Side-chain swaps in a minibinder for a Sphingobacterium DUF1398 protein

Our target was a DUF1398 domain-containing protein from Sphingobacterium, possibly just one domain of it. Its site brought together helices, strands and loops, mixing aromatic and aliphatic side chains with polar and charged ones.

The target sequence was: MFSIKQIEEAHSRVSTGADFPRYIAEIRNLGVTSFKFNVSDGKEIYFGENSYEAVSEPKYDPIKIQSEVNFPTFTKELIDHQQGKTDFPHFIKICAENGVNNWIVDLEKMVCTYFDSHGNKILQEPLG

The binder began as this 71-residue, two-helix design: SSEEEIEELEREAEEVYARNEEMARRYAEEAERRGGASRREARKLYQFILLNLLMAAFIFANRLKRRLENQ

This is the structural model for those sequences.
Amino acid sequence: MFSIKQIEEAHSRVSTGADFPRYIAEIRNLGVTSFKFNVSDGKEIYFGENSYEAVSEPKYDPIKIQSEVNFPTFTKELIDHQQGKTDFPHFIKICAENGVNNWIVDLEKMVCTYFDSHGNKILQEPLG
Amino acid sequence: SSEEEIEELEREAEEVYARNEEMARRYAEEAERRGGASRREARKLYQFILLNLLMAAFIFANRLKRRLENQ
């Protein structure tokens, strides 16, 4: 079973955009089937077969997640962020303020799904 | 022409990737300078931020590619 250390080692080999597809292939080869990003503290959970989980440390002090979703604001900011117009800390702040609790990247289906704090799907988009 | 559109898409993607690398580097350097983060912690933060920015750019680049293929 994979470990957080192996995931972090794969992170360390990413430096350009061309490295991202290779990173995804690397963690799939380690046995990762999906991973979750938690907006409140930047913790990530990497899932494998047989209900295996490996959990990263939180990356920042917890921030409050709004219980109500502001879909128009979130979707506009998501598009701007994906175009490189905003950095990641800004995107995280907007996610929290507009009701996005977490997202899950499914590496078998290659989709990213965003969820509110009640477990409801907000948006799903193809990863690649 | 479709060749010109493909070249423009590739240039835009490279610019986004370069901007993302710079943003991640600056953030990690500031965290090390301000917060007293160790060099190791700052490097992990850089890698974490960069990876997430590259995922966002990857999603965007593939969305554009699908739009061009559907024209």

Every structure and outcome here was predicted by computation, and none was measured in an experiment. A script chose the swaps, making each candidate from the best design so far, which I'll call the parent.

We began with K44F + R66L, both in the binder's second helix. Lys44 had formed a salt bridge with target Glu8, and Arg66 had rested against target Pro126. The result was a predicted loss. Phe44 lay against target Glu8 and Lys59, while Leu66 hardly reached Pro126. Losing the charge pair may have mattered, though the two swaps could not be judged separately.

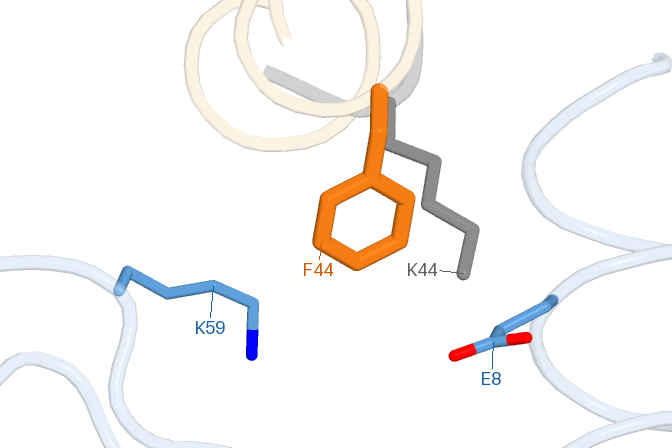
K44F is shown with target Glu8 and Lys59, with the old side chain in gray, the new one in orange and target residues in blue. The close-ups each come from a single predicted structure, whose polar contacts are dashed; the description keeps to bonds found in a majority of the models.

Next came M23L in the first helix, where the methionine had touched target Thr86 and Asp87. Predicted binding was about the same, so the parent stayed. Leucine kept only Asp87, while binder Glu21 picked up contacts with target Thr16 and Gly17. Small gains and losses may have cancelled.

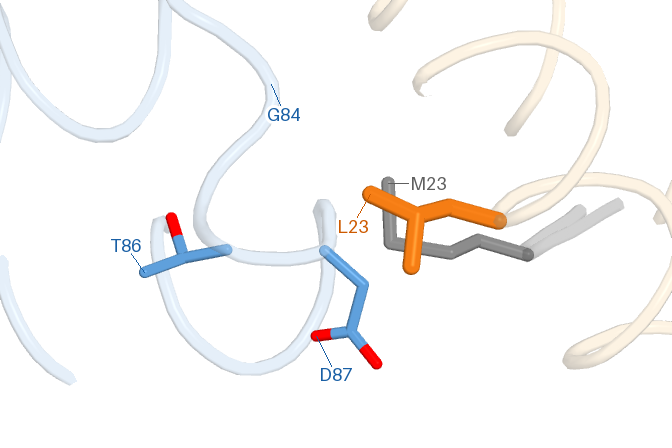
M23L is shown with target Gly84, Thr86 and Asp87.

Y27K + A56K + I59N involved both helices. Tyr27 had met target Pro89, Ala56 had met Gln82, and Ile59 had lain against Gln82, Glu125 and Leu127. This candidate was predicted to bind far worse and could not be placed reliably on the target. Putting charged and polar groups into closely packed positions was a plausible cause.

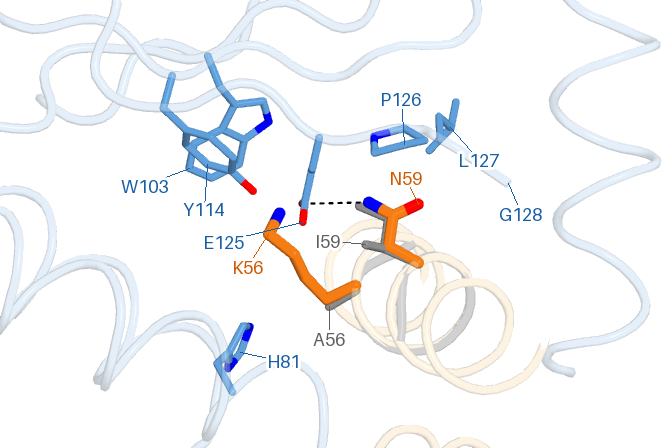
A56K + I59N is shown with target residues including His81, Trp103, Tyr114 and Leu127.

In M23Q + A56S, polar residues replaced the methionine beside target Thr86 and Asp87 and the alanine beside target Gln82. The pair was predicted to be harmless, without displacing the parent. Gln23 hydrogen-bonded to the backbone of target Gly84 and still touched Asp87. Ser56 stayed against Gln82, probably because serine takes little more room than alanine.

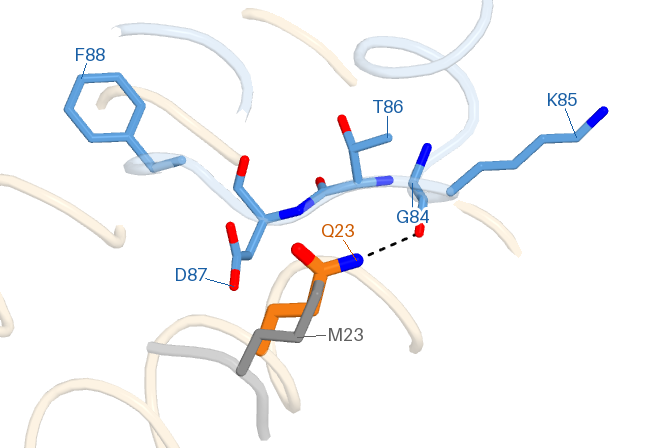
M23Q is shown with the target stretch from Gly84 to Phe88.

F48Y + M55F + F58V altered the second helix's hydrophobic face. Phe48 had contacted target Phe37, Lys59 and Phe88; Met55 had met Phe20, Val105 and Leu127; and Phe58 had covered Phe20, Pro21, Leu127 and Gly128. A large predicted loss followed, with no dependable bound structure. Burying a hydroxyl at 48 or removing the ring at 58 could have been costly, but neither was tried alone.

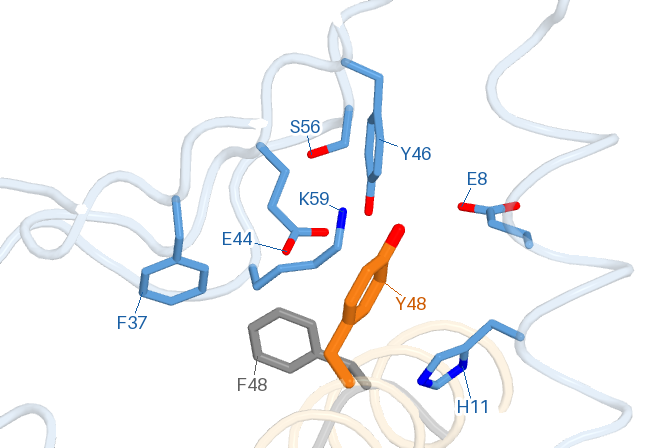
F48Y is shown with target residues including Phe37, Glu44, Tyr46 and Lys59.

The swap at 55 returned in V16T + R40E + M55F. Val16, in the first helix, had touched target Gln83, Arg40 had no steady partner, and Met55 had sat against target Phe20, Val105 and Leu127. Predicted binding was essentially unchanged, and the parent remained. Phe55 kept methionine's partners and added target Cys112, but Thr16 only grazed the target and binder Lys44 lost its salt bridge. The ring apparently fitted, which pointed suspicion for the previous loss toward 48 and 58.

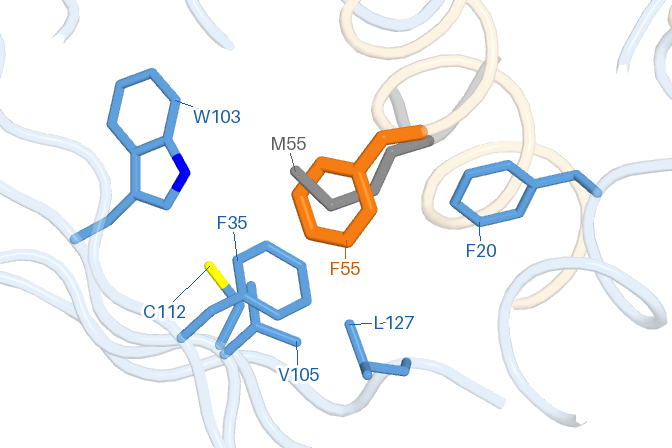
M55F is shown with target residues including Phe20, Val105, Cys112 and Leu127.

K44W + F48P + N62F replaced the lysine paired with target Glu8, the ring against target Phe37, Lys59 and Phe88, and the asparagine beside target Gly128. Predicted binding was far weaker, and no trustworthy placement emerged. Proline was my main suspect, since it removes the aromatic surface and cannot donate a helical backbone hydrogen bond, though the bulky additions might also have interfered.

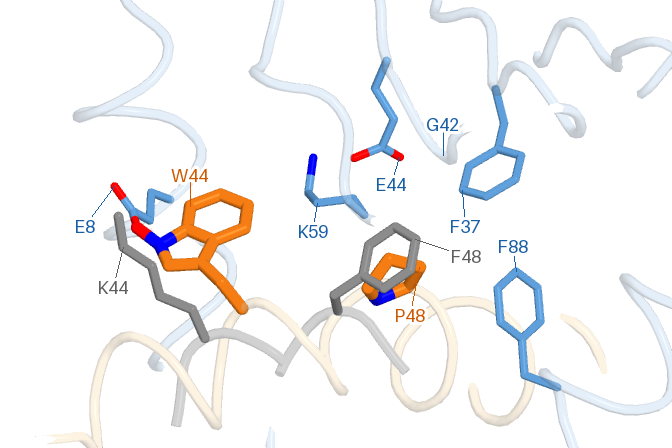
K44W + F48P is shown with target residues including Glu8, Phe37, Lys59 and Phe88.

Then came L54K + F58R. Leu54 had lain against target Thr16, Gly17 and Phe20, and Phe58 against Phe20, Pro21, Leu127 and Gly128. The pair was predicted to be very harmful, leaving the binder's position uncertain. The largely nonpolar surface around target Phe20 probably offered little to repay stripping water from two positive charges.

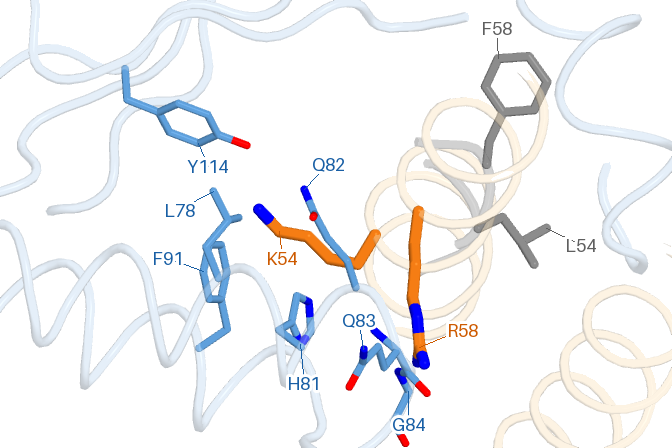
L54K + F58R is laid onto the parent's pose, with target residues including His81, Gln82 and Phe91.

In L53V + A57Y, the leucine had touched target Asp87 and Phe88, while the alanine had only brushed target Gln82. There was no appreciable predicted change, and neither swap was kept. Val53 scarcely reached Phe88, and Tyr57 still only brushed Gln82, suggesting that both positions were peripheral.

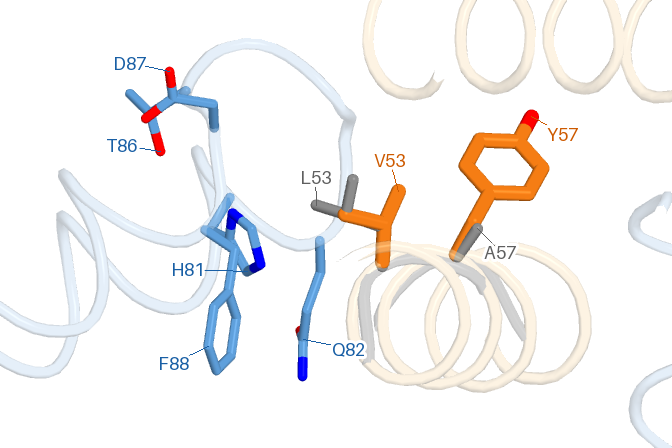
L53V + A57Y is shown with target residues including Gln82, Asp87 and Phe88.

Y27L + A56F changed the tyrosine on target Pro89 and the alanine beside target Gln82. This was a predicted gain, and it became the parent. Leu27 touched target Asp87 and Pro89, while Phe56 reached Leu78, His81, Gln82, Phe91, Trp103 and Tyr114. The likeliest explanation was that the ring filled an aromatic-rich pocket that alanine and serine were too small to fill and lysine was poorly suited to. Still, A56F was not tried alone.

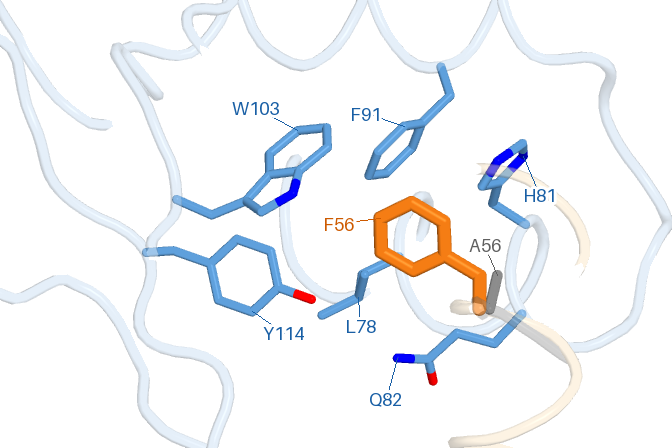
A56F is shown with target Leu78, His81, Gln82, Phe91, Trp103 and Tyr114.

I49V shortened a second-helix isoleucine that had made only glancing contact with target Phe88. The candidate was predicted to bind better and took over as parent. Val49 settled against Phe88, so perhaps the smaller branched side chain sat more comfortably beside that ring.

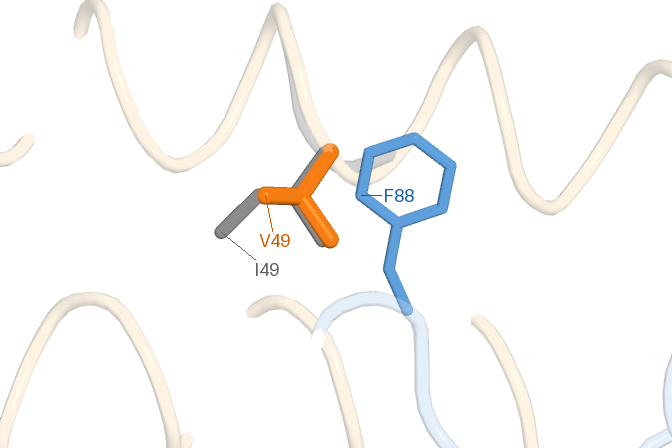
I49V is shown with target Phe88.

L27Q + L54F + A57L followed. Leu27 had touched target Pro89, Leu54 had met Thr16, Gly17 and Phe20, and Ala57 had skimmed Gln82. The predicted loss was large. Gln27 and Leu57 kept similar contacts, while Phe54 added target Val14 and Ser15, and binder Leu50 lost Ser15. Crowding along that target loop was possible, but the contacts did not explain a loss this big.

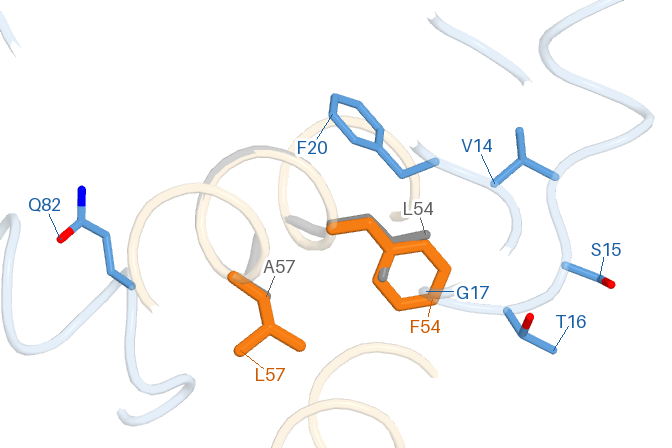
L54F + A57L is shown with target Val14 through Gly17, Phe20 and Gln82.

In N20E + F56P + F60I, Asn20 had lightly touched target Gly84, Phe56 had occupied the pocket by target Trp103, and Phe60 had leaned on target Gln82 and Gln83. This candidate was predicted to bind much worse, with no reliable arrangement of the complex. Proline at 56 probably emptied the pocket and disturbed the helix, although the other swaps may have contributed.

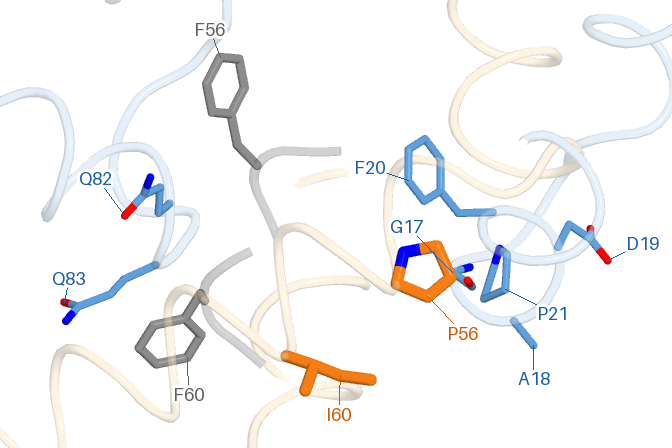
F56P + F60I is laid onto the parent's pose, with target Gly17 through Pro21, Gln82 and Gln83.

A37L + Q47E + F56P changed a loop alanine with no lasting target contact, the glutamine against target His11 and Ser12, and the same pocket phenylalanine. Predicted binding was again far weaker, and the placement again uncertain. The proline shared by both candidates was the simplest explanation.

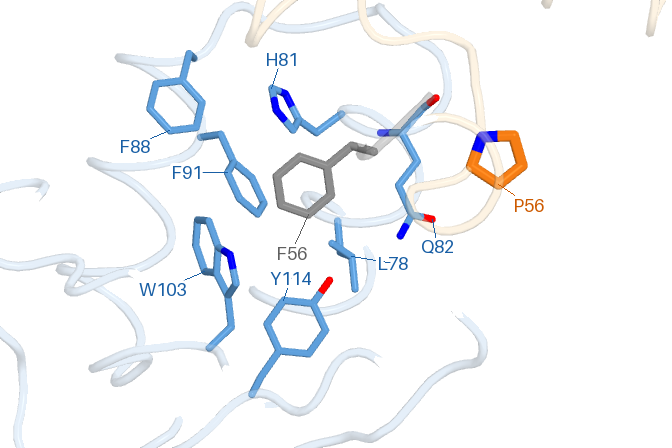
F56P is laid onto the parent's pose, with target residues including Leu78, Phe91, Trp103 and Tyr114.

L27Y restored the original tyrosine where leucine had been touching target Pro89. It was predicted to be helpful and was carried forward. Tyr27 also rested on Pro89, and binder Phe48 gained contact with target Glu44. Aromatic rings often stack well against proline, which may explain the preference. This also suggested that Phe56 had driven the earlier predicted gain from Y27L + A56F.

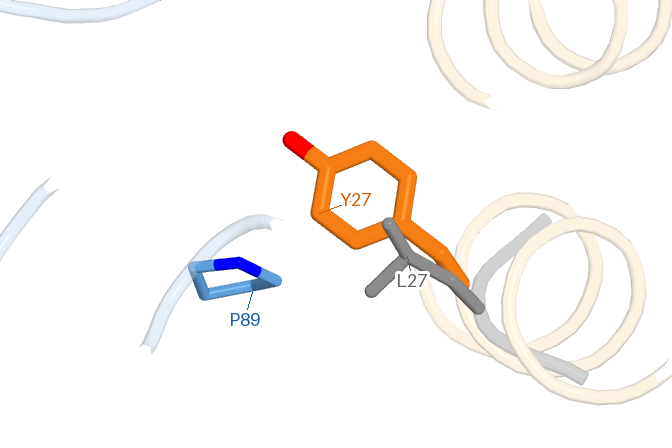
L27Y is shown with target Pro89.

Q47E + L51V + F60Y ran along the second helix. Gln47 had contacted target His11 and Ser12; Leu51 had met His11, Val14, Phe20 and Tyr23; and Phe60 had met Gln82 and Gln83. Predicted binding was stronger, giving us a new parent. All three positions kept their partners, and Tyr60 added a hydrogen bond to Gln83. That bond may have helped, but its share was not isolated. Glu47's presence here also made it a less likely cause of the earlier predicted loss alongside F56P.

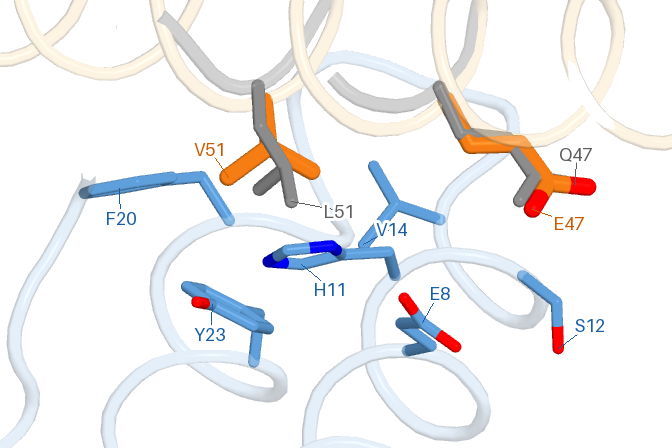
Q47E + L51V is shown with target residues including His11, Ser12, Val14, Phe20 and Tyr23.

V16T was then tried alone, replacing the valine against target Gln83. It was predicted to be harmful and was dropped. Thr16 kept that contact and even hydrogen-bonded to the Gln83 backbone, so the contacts offered no clear explanation. Perhaps the bond did not repay the hydroxyl's lost contact with water, a cost that companion swaps could have masked when V16T first appeared.

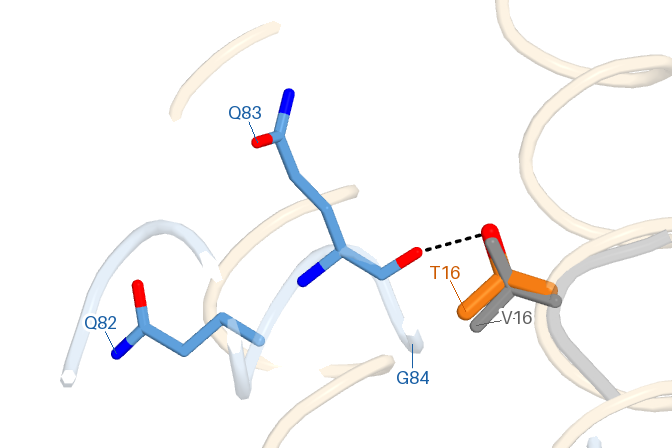
V16T is shown with target Gln82, Gln83 and Gly84.

In E10D + Y17W + L64Q, only the first helix's Tyr17 had held a steady contact, with target Gly17. The outcome was a predicted gain, and all three swaps were kept. Trp17 spread across target Thr16, Gly17 and Ala18. Binder Leu54 traded target Phe20 for Thr16, and binder Met55 gained target Phe35. The broader ring plausibly covered the loop better, though indirect effects from Asp10 and Gln64 remained possible.

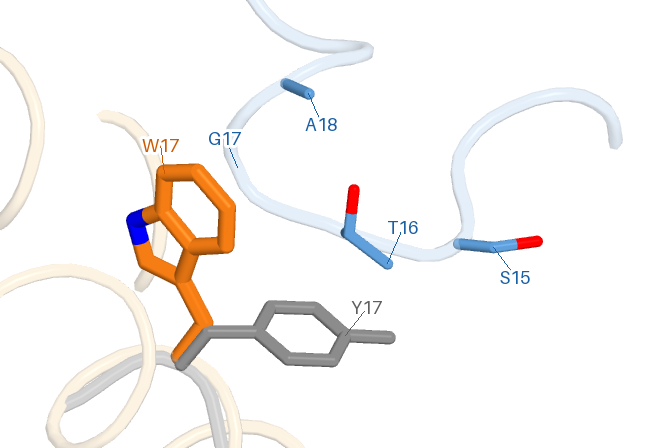
Y17W is shown with target Ser15, Thr16, Gly17 and Ala18.

That candidate was the best overall and was predicted to bind far better than the starting design. It carried E10D + Y17W + Q47E + I49V + L51V + A56F + F60Y + L64Q, and its interface was modelled with confidence.

Its sequence was: SSEEEIEELDREAEEVWARNEEMARRYAEEAERRGGASRREARKLYEFVLVNLLMFAFIYANRQKRRLENQ

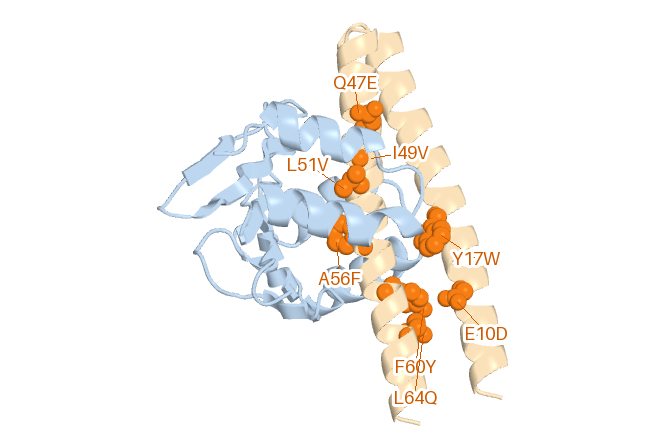
The final complex is shown with the target in pale blue, the binder in pale orange and side chains that differ from the start as orange spheres.

So what did this target want? The predictions favored a hydrophobic face on the binder's second helix, with Phe56 in the pocket lined by target Leu78, Phe91, Trp103 and Tyr114. Binder Phe48 met target Phe37 and Phe88, while binder Val51, Leu54, Met55 and Phe58 covered the region around target Phe20. Valine was preferred to isoleucine at 49, and position 55 appeared to accept a ring. On the first helix, the predictions favored Tyr27 against target Pro89, valine over threonine at 16, and probably Trp17 over the loop around target Gly17.

Polar contacts bordered that face in the best model, pairing binder Lys44 with target Glu8, Arg63 with target Gln82 and Glu125, Tyr60 with target Gln83, and Arg19 with the target backbone at Gln83 and Gly84. Binder positions 23, 53 and 57 seemed more forgiving. The warnings came mostly from combined swaps, but the predictions argued against proline at 48 or 56, positive charge at 54, 56 or 58, and assuming that a larger side chain or an extra hydrogen bond would always help.